The surface this nanobody covers on a Micromonospora flavin reductase has two parts: a long loop offering hydrophobic side chains and exposed backbone, and a neighbouring helix with the loop that follows it. None of these binders has been made or assayed; every structure and outcome is computed.

Target: MVPADDRRRGACGRTAAPLMPHANPHLPVRPIWLCRACGHPWPCGAARLTLLVEYRGNRTALLIYLATLKEEAAAQLTELTPATPPVNLTDRFLAWARARG

Starting nanobody: QVQLQESGGGLVQAGGSLRLSCAASGRTSSLLLMGWFRQAPGKEREFVAAVLWSTGSTYNADSVKGRFTISRDNAKNTVSLQMNSLKPEDTAVYYCAAILLESGPFEGWDYWGQGTQVTVSS

A model of the two together, with the target as the first chain:
């Protein structure tokens, strides 16, 4: 049971993925992994900013979540372009979150 | 490496229809995705629709779903956007964009057209 009046969503001690319940338009379109709002590769700039704010003080949780998404994207994008497998997905999904100092 | 040329923009009354076309030339043998974006004055450019070149699978933004249809013509290396039930909110410059296999969808949309104005009068 969570403490009463917990301001944080999913305050069961879990690091939930806060992105999905917000009606946030900067979500990925699977299996092409482009942003459904701006059409850029997800995580787009707006998605990155939202994630950095939502995971303020929780960099390890953010990196674990993004690593999980990276593995899903790698599988799906490889299926779309098997002769030209995806490259630089670590940079796309993780590098910006590690470097944000 | 790839040049994109939009056509078909113009002035149309609310409730009307318009068909945009975009012809790709140059190194088109490795097209992965082609799509449409739009930008209204003072707003950020937003995604409209895309088509995966290998399968013809289409993806639409929620704001245009049911009203806009993207399609491709492999023989002409052309993507079209059929816009029905147009609203004043659809007024924008519409841009064609492309991703090639060697560019990868992983670094962004690398090729852009000049844009074509669509104006929907009330």
């Amino acid at each position: 049971m969570v403490p009463a009046d917990d301001r944080r969503r999913g305050a069961c001690g879990r690091t939930a993925a806060p992105l999905m319940p917000h009606a946030n338009p900067h979500l990925p379109v699977r299996p092409i992994w482009l942003c459904r709002a701006c059409g850029h590769p997800w995580p787009c700039g707006a998605a990155r900013l939202t994630l950095l704010v939502e995971y303020r003080g929780n960099r390890t949780a953010l990196l674990i979540y993004l690593a999980t998404l990276k593995e899903e994207a790698a599988a799906q994008l490889t299926e779309l372009t098997p002769a030209t497998p995806p490259v630089n997905l670590t940079d796309r999904f993780l590098a910006w979150a590690r470097a944000r100092g | 490496q790839v040049q994109l040329q939009e056509s078909g923009g113009g002035l149309v009354q609310a409730g009307g229809s318009l068909r945009l076309s975009c012809a790709a030339s140059g190194r088109t043998s490795s097209l992965l995705l082609m799509g449409w974006f739009r930008q209204a004055p003072g707003k950020e450019r937003e995604f409209v629709a895309a088509v995966l070149w290998s399968t013809g699978s289409t993806y639409n933004a929620d704001s245009v779903k049911g009203r806009f249809t993207i399609s491709r013509d492999n023989a002409k290396n052309t993507v079209s956007l059929q816009m029905n039930s147009l609203k004043p909110e659809d007024t924008a410059v519409y841009y064609c964009a492309a991703i090639l296999l060697e560019s990868g969808p992983f670094e962004g949309w690398d090729y852009w057209g000049q844009g074509t104005q669509v104006t929907v009068s009330s």

Numbering runs sequentially along each chain, with no antibody scheme. Each variant is built on the incumbent, the best design so far, and judged against it.

## Variant 1: position 32

Changing the binder's CDR1 leucine 32 to glutamine is predicted to be harmful. Leucine rests against target Thr81, whereas glutamine finds no lasting partner. A polar amide probably suits the threonine's methyl group less well.

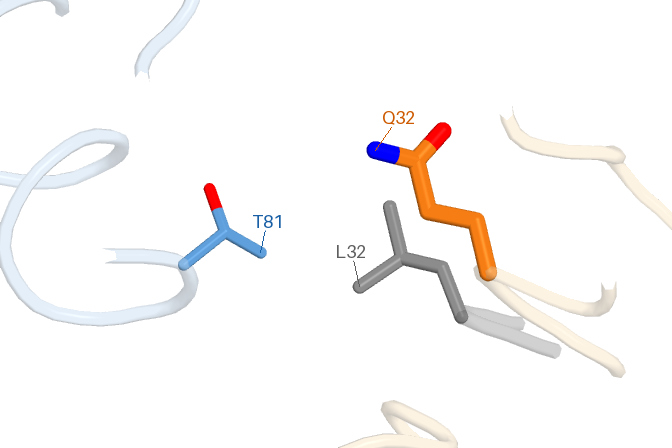
Leucine 32 to glutamine beside Thr81, with the old side chain gray, the new one orange and the target blue. Here and below, any dashes link polar atoms that lie close in one sampled model; the discussion ignores those that don't recur across predictions.

## Variant 2: position 109

Tryptophan 109 to arginine, in CDR3, is predicted to be very harmful. Tryptophan lies against target Leu34 and hydrogen-bonds to the target's Gly39 backbone; with arginine, the binder cannot be placed reliably. Arginine can donate hydrogen bonds, but presumably cannot replace the broad hydrophobic ring.

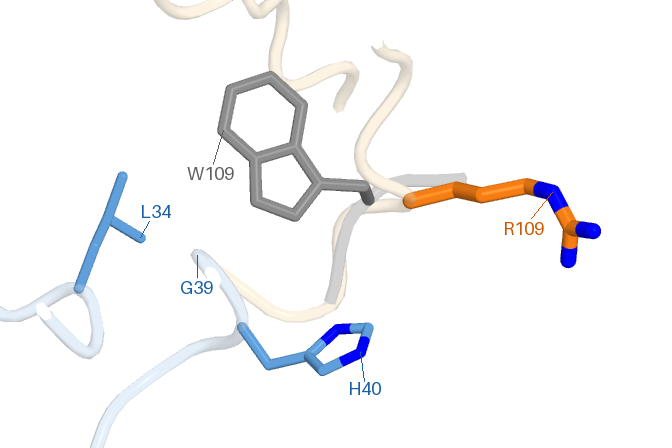
Tryptophan 109 to arginine, with target Leu34, Gly39 and His40.

## Variant 3: positions 32 and 52

Leucine 32 to glutamate, paired with CDR2 leucine 52 to isoleucine, brings substantial predicted harm. The old side chains meet target Thr81 and graze target Leu80, respectively; afterwards the binding mode is uncertain. Charge against Thr81 may be costly, but the substitutions cannot be separated.

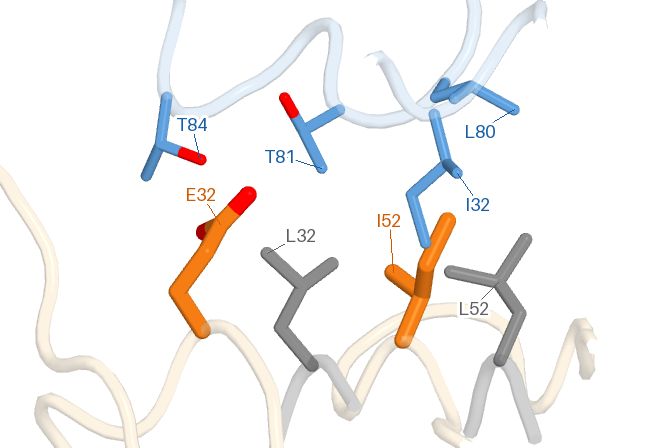
Leucine 32 to glutamate and leucine 52 to isoleucine, with target Ile32, Leu80, Thr81 and Thr84.

## Variant 4: positions 59 and 105

Together, tyrosine 59 to asparagine and proline 105 to leucine are predicted to be severely harmful. No dependable arrangement emerges. The CDR2 tyrosine spans target Val29, Pro31 and Ile32, while the CDR3 proline has no stable contact, so losing the ring is a plausible, unproven cause.

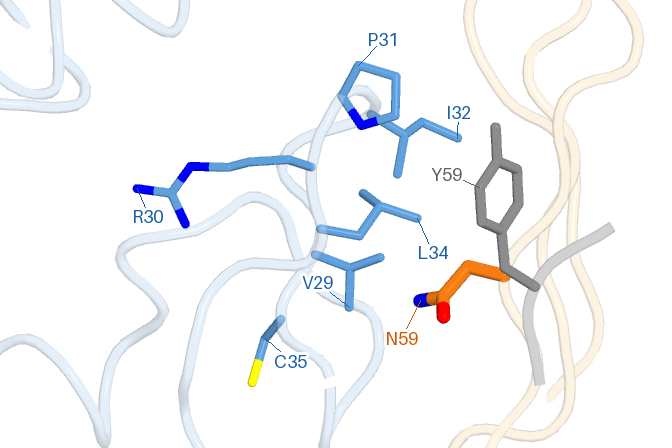
Tyrosine 59 to asparagine, beside target Val29, Pro31 and Ile32.

## Variant 5: position 106

In CDR3, phenylalanine 106 to glycine is predicted to be helpful. The ring's contact with target Leu77 goes, and glycine only brushes target Pro41 and Arg92. However, binder Leu33 now reaches target Ile32, binder Pro105 meets target Leu34, and the binder's Leu101 backbone hydrogen-bonds to target Thr84. Glycine apparently lets the loop settle differently. This becomes the incumbent.

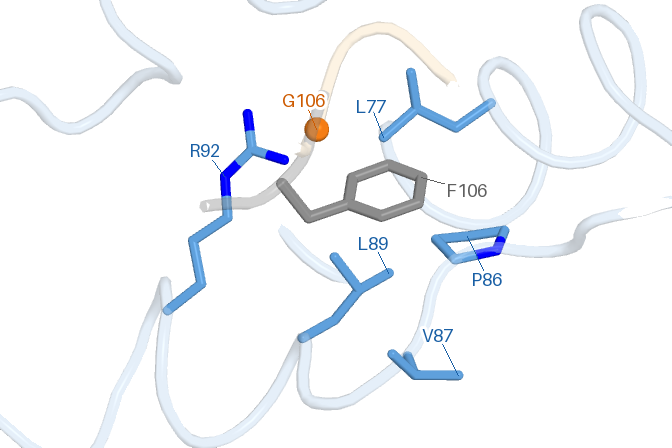
Phenylalanine 106 to glycine, near target Leu77, Leu89 and Arg92.

## Variant 6: positions 57 and 105

Serine 57 to asparagine with proline 105 to phenylalanine is a helpful pair in the prediction, and both are carried forward. CDR2 position 57 makes no persistent contact either way. Phenylalanine keeps proline's contacts with target Ile32, Leu34 and Leu77, adds target Leu80, and hydrogen-bonds through its backbone to target Arg92. Binder Leu33 and Leu52 release target Ile32 and Leu80, respectively. The ring plausibly fills this hydrophobic patch better, though it is not tried alone.

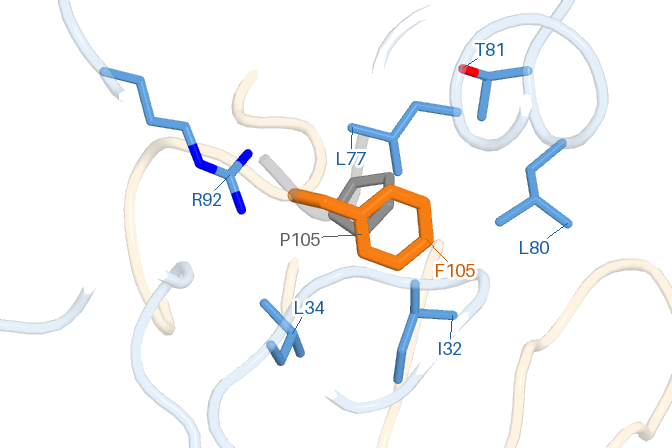
Proline 105 to phenylalanine, among target Ile32, Leu34, Leu77, Leu80 and Arg92.

## Variant 7: positions 33 and 107

Leucine 33 to aspartate plus glutamate 107 to aspartate is predicted to be highly harmful. The originals, in CDR1 and CDR3, only skim target Leu34 and Pro41, respectively, yet the variant has no trustworthy placement. Charge near the hydrophobic patch could be responsible, as could disturbed loop structure.

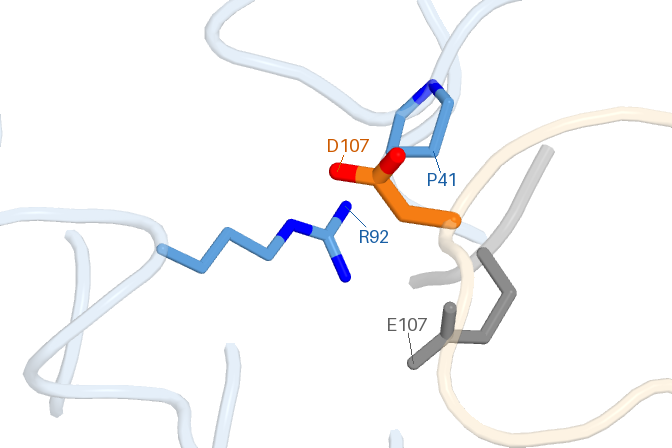
Glutamate 107 to aspartate, overlaid on the earlier pose, with target Pro41 and Arg92.

## Variant 8: positions 105 and 108

Considerable harm is predicted from phenylalanine 105 to tyrosine with glycine 108 to tryptophan. Tyrosine leaves the hydrophobic patch for target Pro41 and Arg92. Tryptophan meets target His40, where glycine merely grazed Pro41. The binder shifts, losing the backbone hydrogen bond from its Phe47 to target Ala37 and the salt bridge from its Asp62 to target Arg36. Either the hydroxyl or the added bulk might displace it.

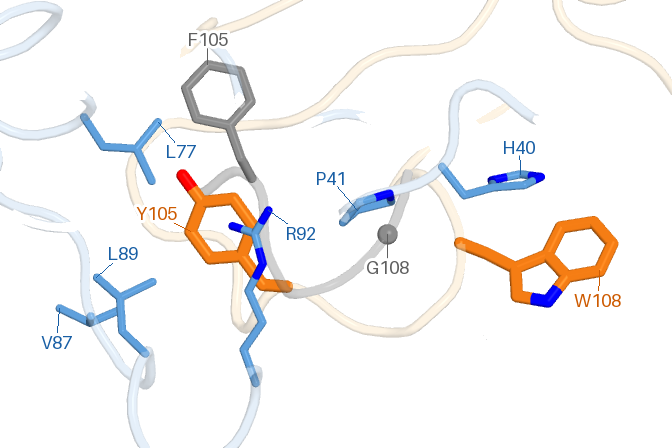
Phenylalanine 105 to tyrosine and glycine 108 to tryptophan, with the old binder overlaid on the new pose near target His40, Pro41 and Arg92.

## Variant 9: position 106

Glycine 106 to serine is predicted to be harmful. Both lightly touch target Pro41 and Arg92, so contacts offer no explanation. The loop may need glycine's backbone freedom.

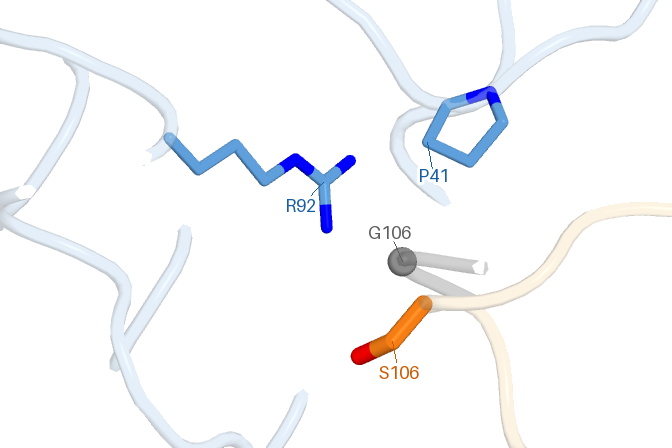
Glycine 106 to serine, with target Pro41 and Arg92.

## Variant 10: positions 101 and 106

Combining leucine 101 to valine with glycine 106 to proline is predicted to be very harmful. Valine presses closer to target Thr81 and Thr84, while proline skims target Arg48 and Arg92. But the binder moves: its Phe47 loses the bond to target Ala37, and its Phe105 leaves target Ile32. Proline's rigidity may be to blame.

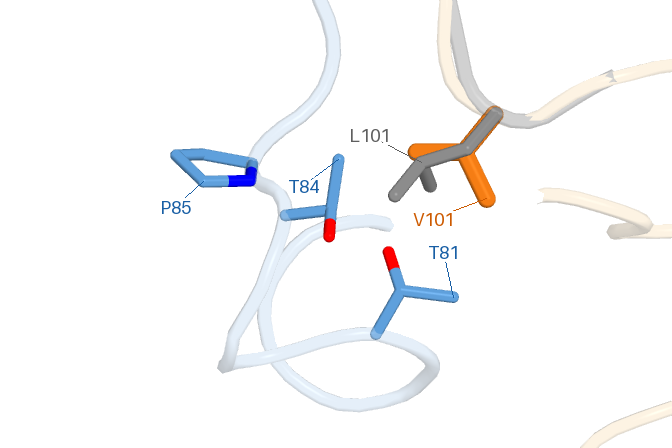
Leucine 101 to valine, with the old binder overlaid on the new pose beside target Thr81, Thr84 and Pro85.

## Variant 11: positions 101 and 105

For leucine 101 to tyrosine with phenylalanine 105 to alanine, the predicted harm is large. Tyrosine leans more firmly on target Thr81, but alanine abandons the hydrophobic patch and only grazes target Arg92. The binder slides, breaking its links to target Ala37 and Arg36. A methyl group probably cannot fill the ring's place, though tyrosine may contribute.

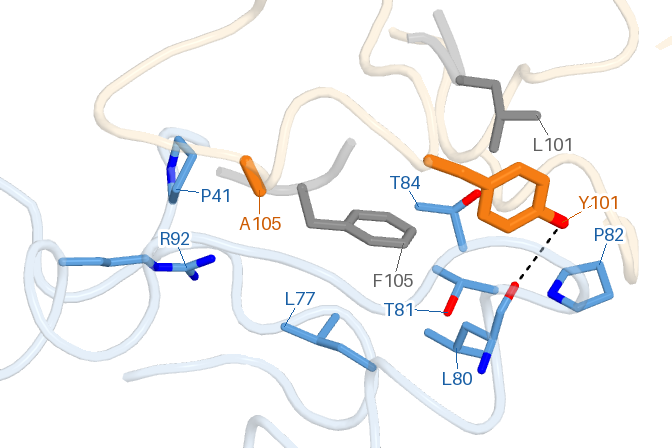
Leucine 101 to tyrosine and phenylalanine 105 to alanine, near target Leu77, Leu80, Thr81 and Arg92.

## Variant 12: positions 34 and 107

Methionine 34 to valine and glutamate 107 to lysine are jointly predicted to be helpful, giving a new incumbent. The contacts do not say why: binder position 34, in CDR1, has no regular target partner, and 107 brushes target Pro41 before and after. Internal packing or the charge reversal could matter.

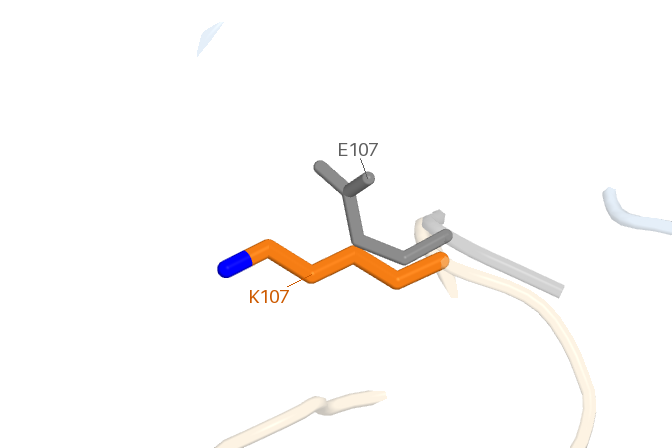
Glutamate 107 to lysine, with no target residue close enough to draw.

## Variant 13: position 59

Tyrosine 59 to isoleucine is predicted to be strongly harmful. Isoleucine retains target Ile32 but loses target Val29 and Pro31. The binder shifts, giving up its bonds to target Ala37 and Arg36. Hydrophobicity alone seems insufficient without tyrosine's reach and flat face.

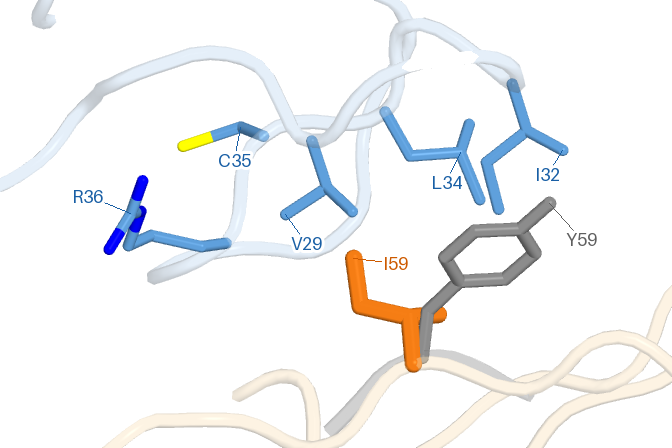
Tyrosine 59 to isoleucine, with the old binder overlaid on the new pose near target Val29, Ile32 and Arg36.

## Variant 14: position 106

With glycine 106 to tyrosine, the prediction is severe harm. The ring gains little, skimming target Pro41 and Asn88, and binder Asp62 loses its salt bridge to target Arg36. As with the original phenylalanine, bulk here may hinder seating.

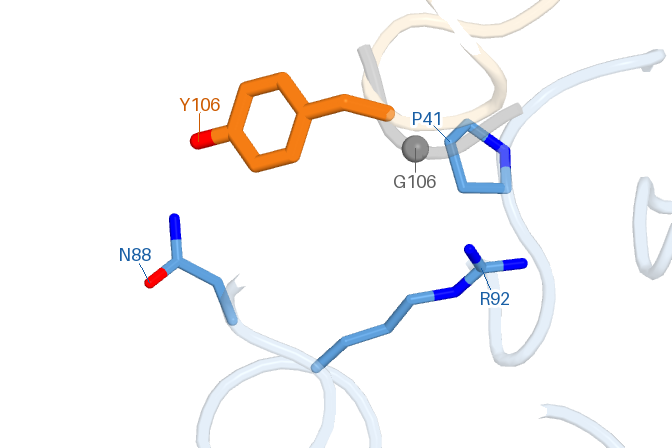
Glycine 106 to tyrosine, with target Pro41, Asn88 and Arg92.

## Variant 15: positions 104 and 106

Glycine 104 to serine alongside glycine 106 to alanine is predicted to be very harmful. Serine adds a hydrogen bond to the target's Thr84 backbone, and alanine grazes target Val87 instead of Pro41 and Arg92. Lost CDR3 flexibility may outweigh the new bond.

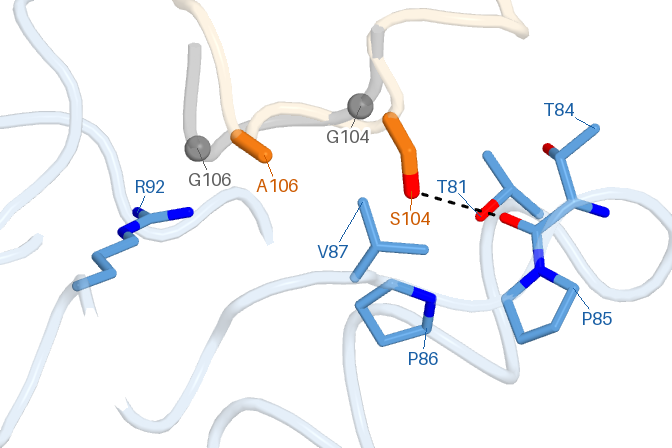
Glycine 104 to serine and glycine 106 to alanine, with the old binder overlaid on the new pose near target Thr84, Val87 and Arg92.

## Variant 16: position 32

Leucine 32 to isoleucine is predicted to be markedly harmful. Contact with target Thr81 survives, and binder Leu101 even settles against target Thr84, so the contacts leave this unexplained. Branching next to the backbone might strain CDR1.

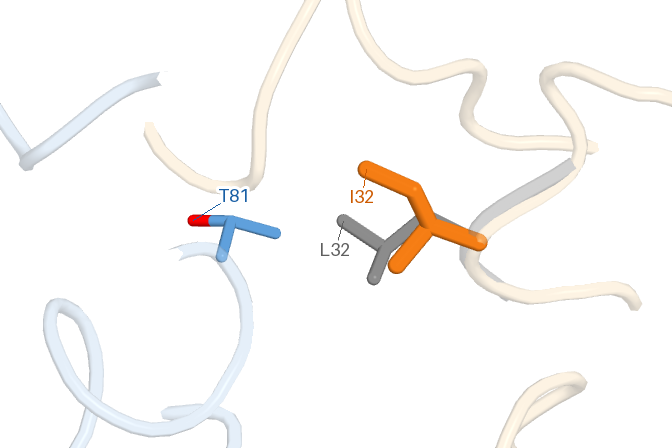
Leucine 32 to isoleucine, with the old binder overlaid on the new pose beside target Thr81.

## Variant 17: positions 32 and 106

Leucine 32 to asparagine with glycine 106 to glutamate carries heavy predicted harm. Asparagine keeps only a faint contact with target Thr81, while glutamate reaches target Pro86 and hydrogen-bonds to the target's Val87 backbone. Both positions have resisted single substitutions, so either could be responsible.

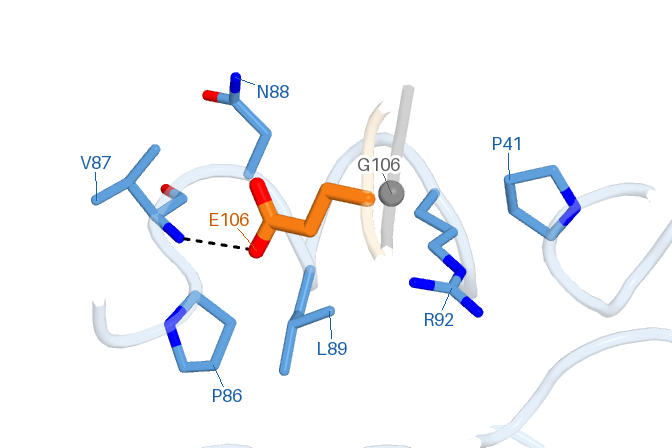
Glycine 106 to glutamate, near target Pro86, Val87 and Arg92.

## Variant 18: positions 59 and 101

Tyrosine 59 to histidine plus leucine 101 to isoleucine is predicted to be very harmful. Histidine holds target Val29 but loses target Pro31 and Ile32; isoleucine sits closer to target Thr84. The binder repositions, gaining contacts at target Leu80 but losing those of its framework with target Ala37 and Gly39. The smaller ring probably covers too little.

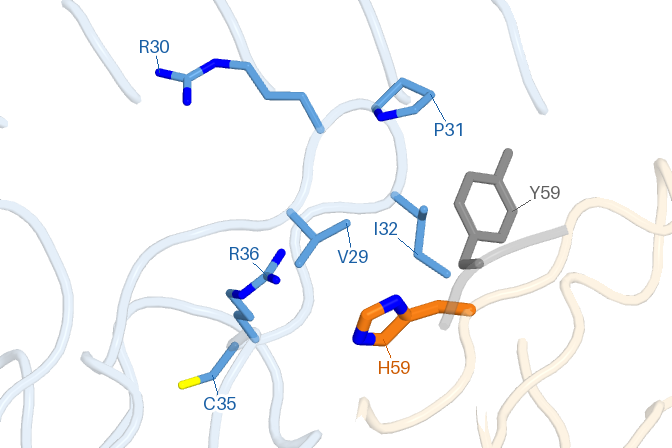
Tyrosine 59 to histidine, near target Val29, Pro31 and Ile32.

## What this target wants

The best design is variant 12, predicted to be far better than the start, with a confidently modelled interface. It carries methionine 34 to valine, serine 57 to asparagine, proline 105 to phenylalanine, phenylalanine 106 to glycine and glutamate 107 to lysine.

Final nanobody: QVQLQESGGGLVQAGGSLRLSCAASGRTSSLLLVGWFRQAPGKEREFVAAVLWSTGNTYNADSVKGRFTISRDNAKNTVSLQMNSLKPEDTAVYYCAAILLESGFGKGWDYWGQGTQVTVSS

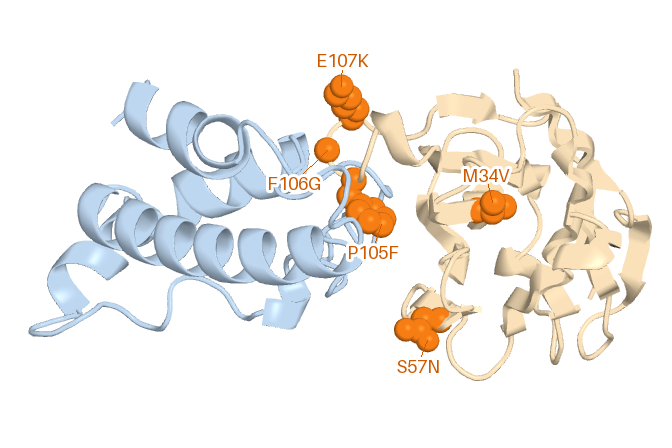
The final complex, with the target pale blue, the binder pale orange and side chains that differ from the start as orange spheres.

The predictions favor large aromatic side chains on the target's hydrophobic surface: binder Tyr59 across target Val29, Pro31 and Ile32; binder Phe105 among target Ile32, Leu34, Leu77 and Leu80; and binder Trp109 against target Leu34, bonded to the Gly39 backbone. They favor leucine specifically at binder position 32, against target Thr81, and glycine at 106.

The framework is never substituted, but also carries the modelled interface: binder Phe37 meets target Gly39, Phe47 pairs its backbone with target Ala37, and Asp62 forms a salt bridge with target Arg36. The predictions argue against shrinking the aromatic anchors or making them more polar, adding a side chain at 106, and accepting new peripheral contacts that pull the framework off the target's long loop.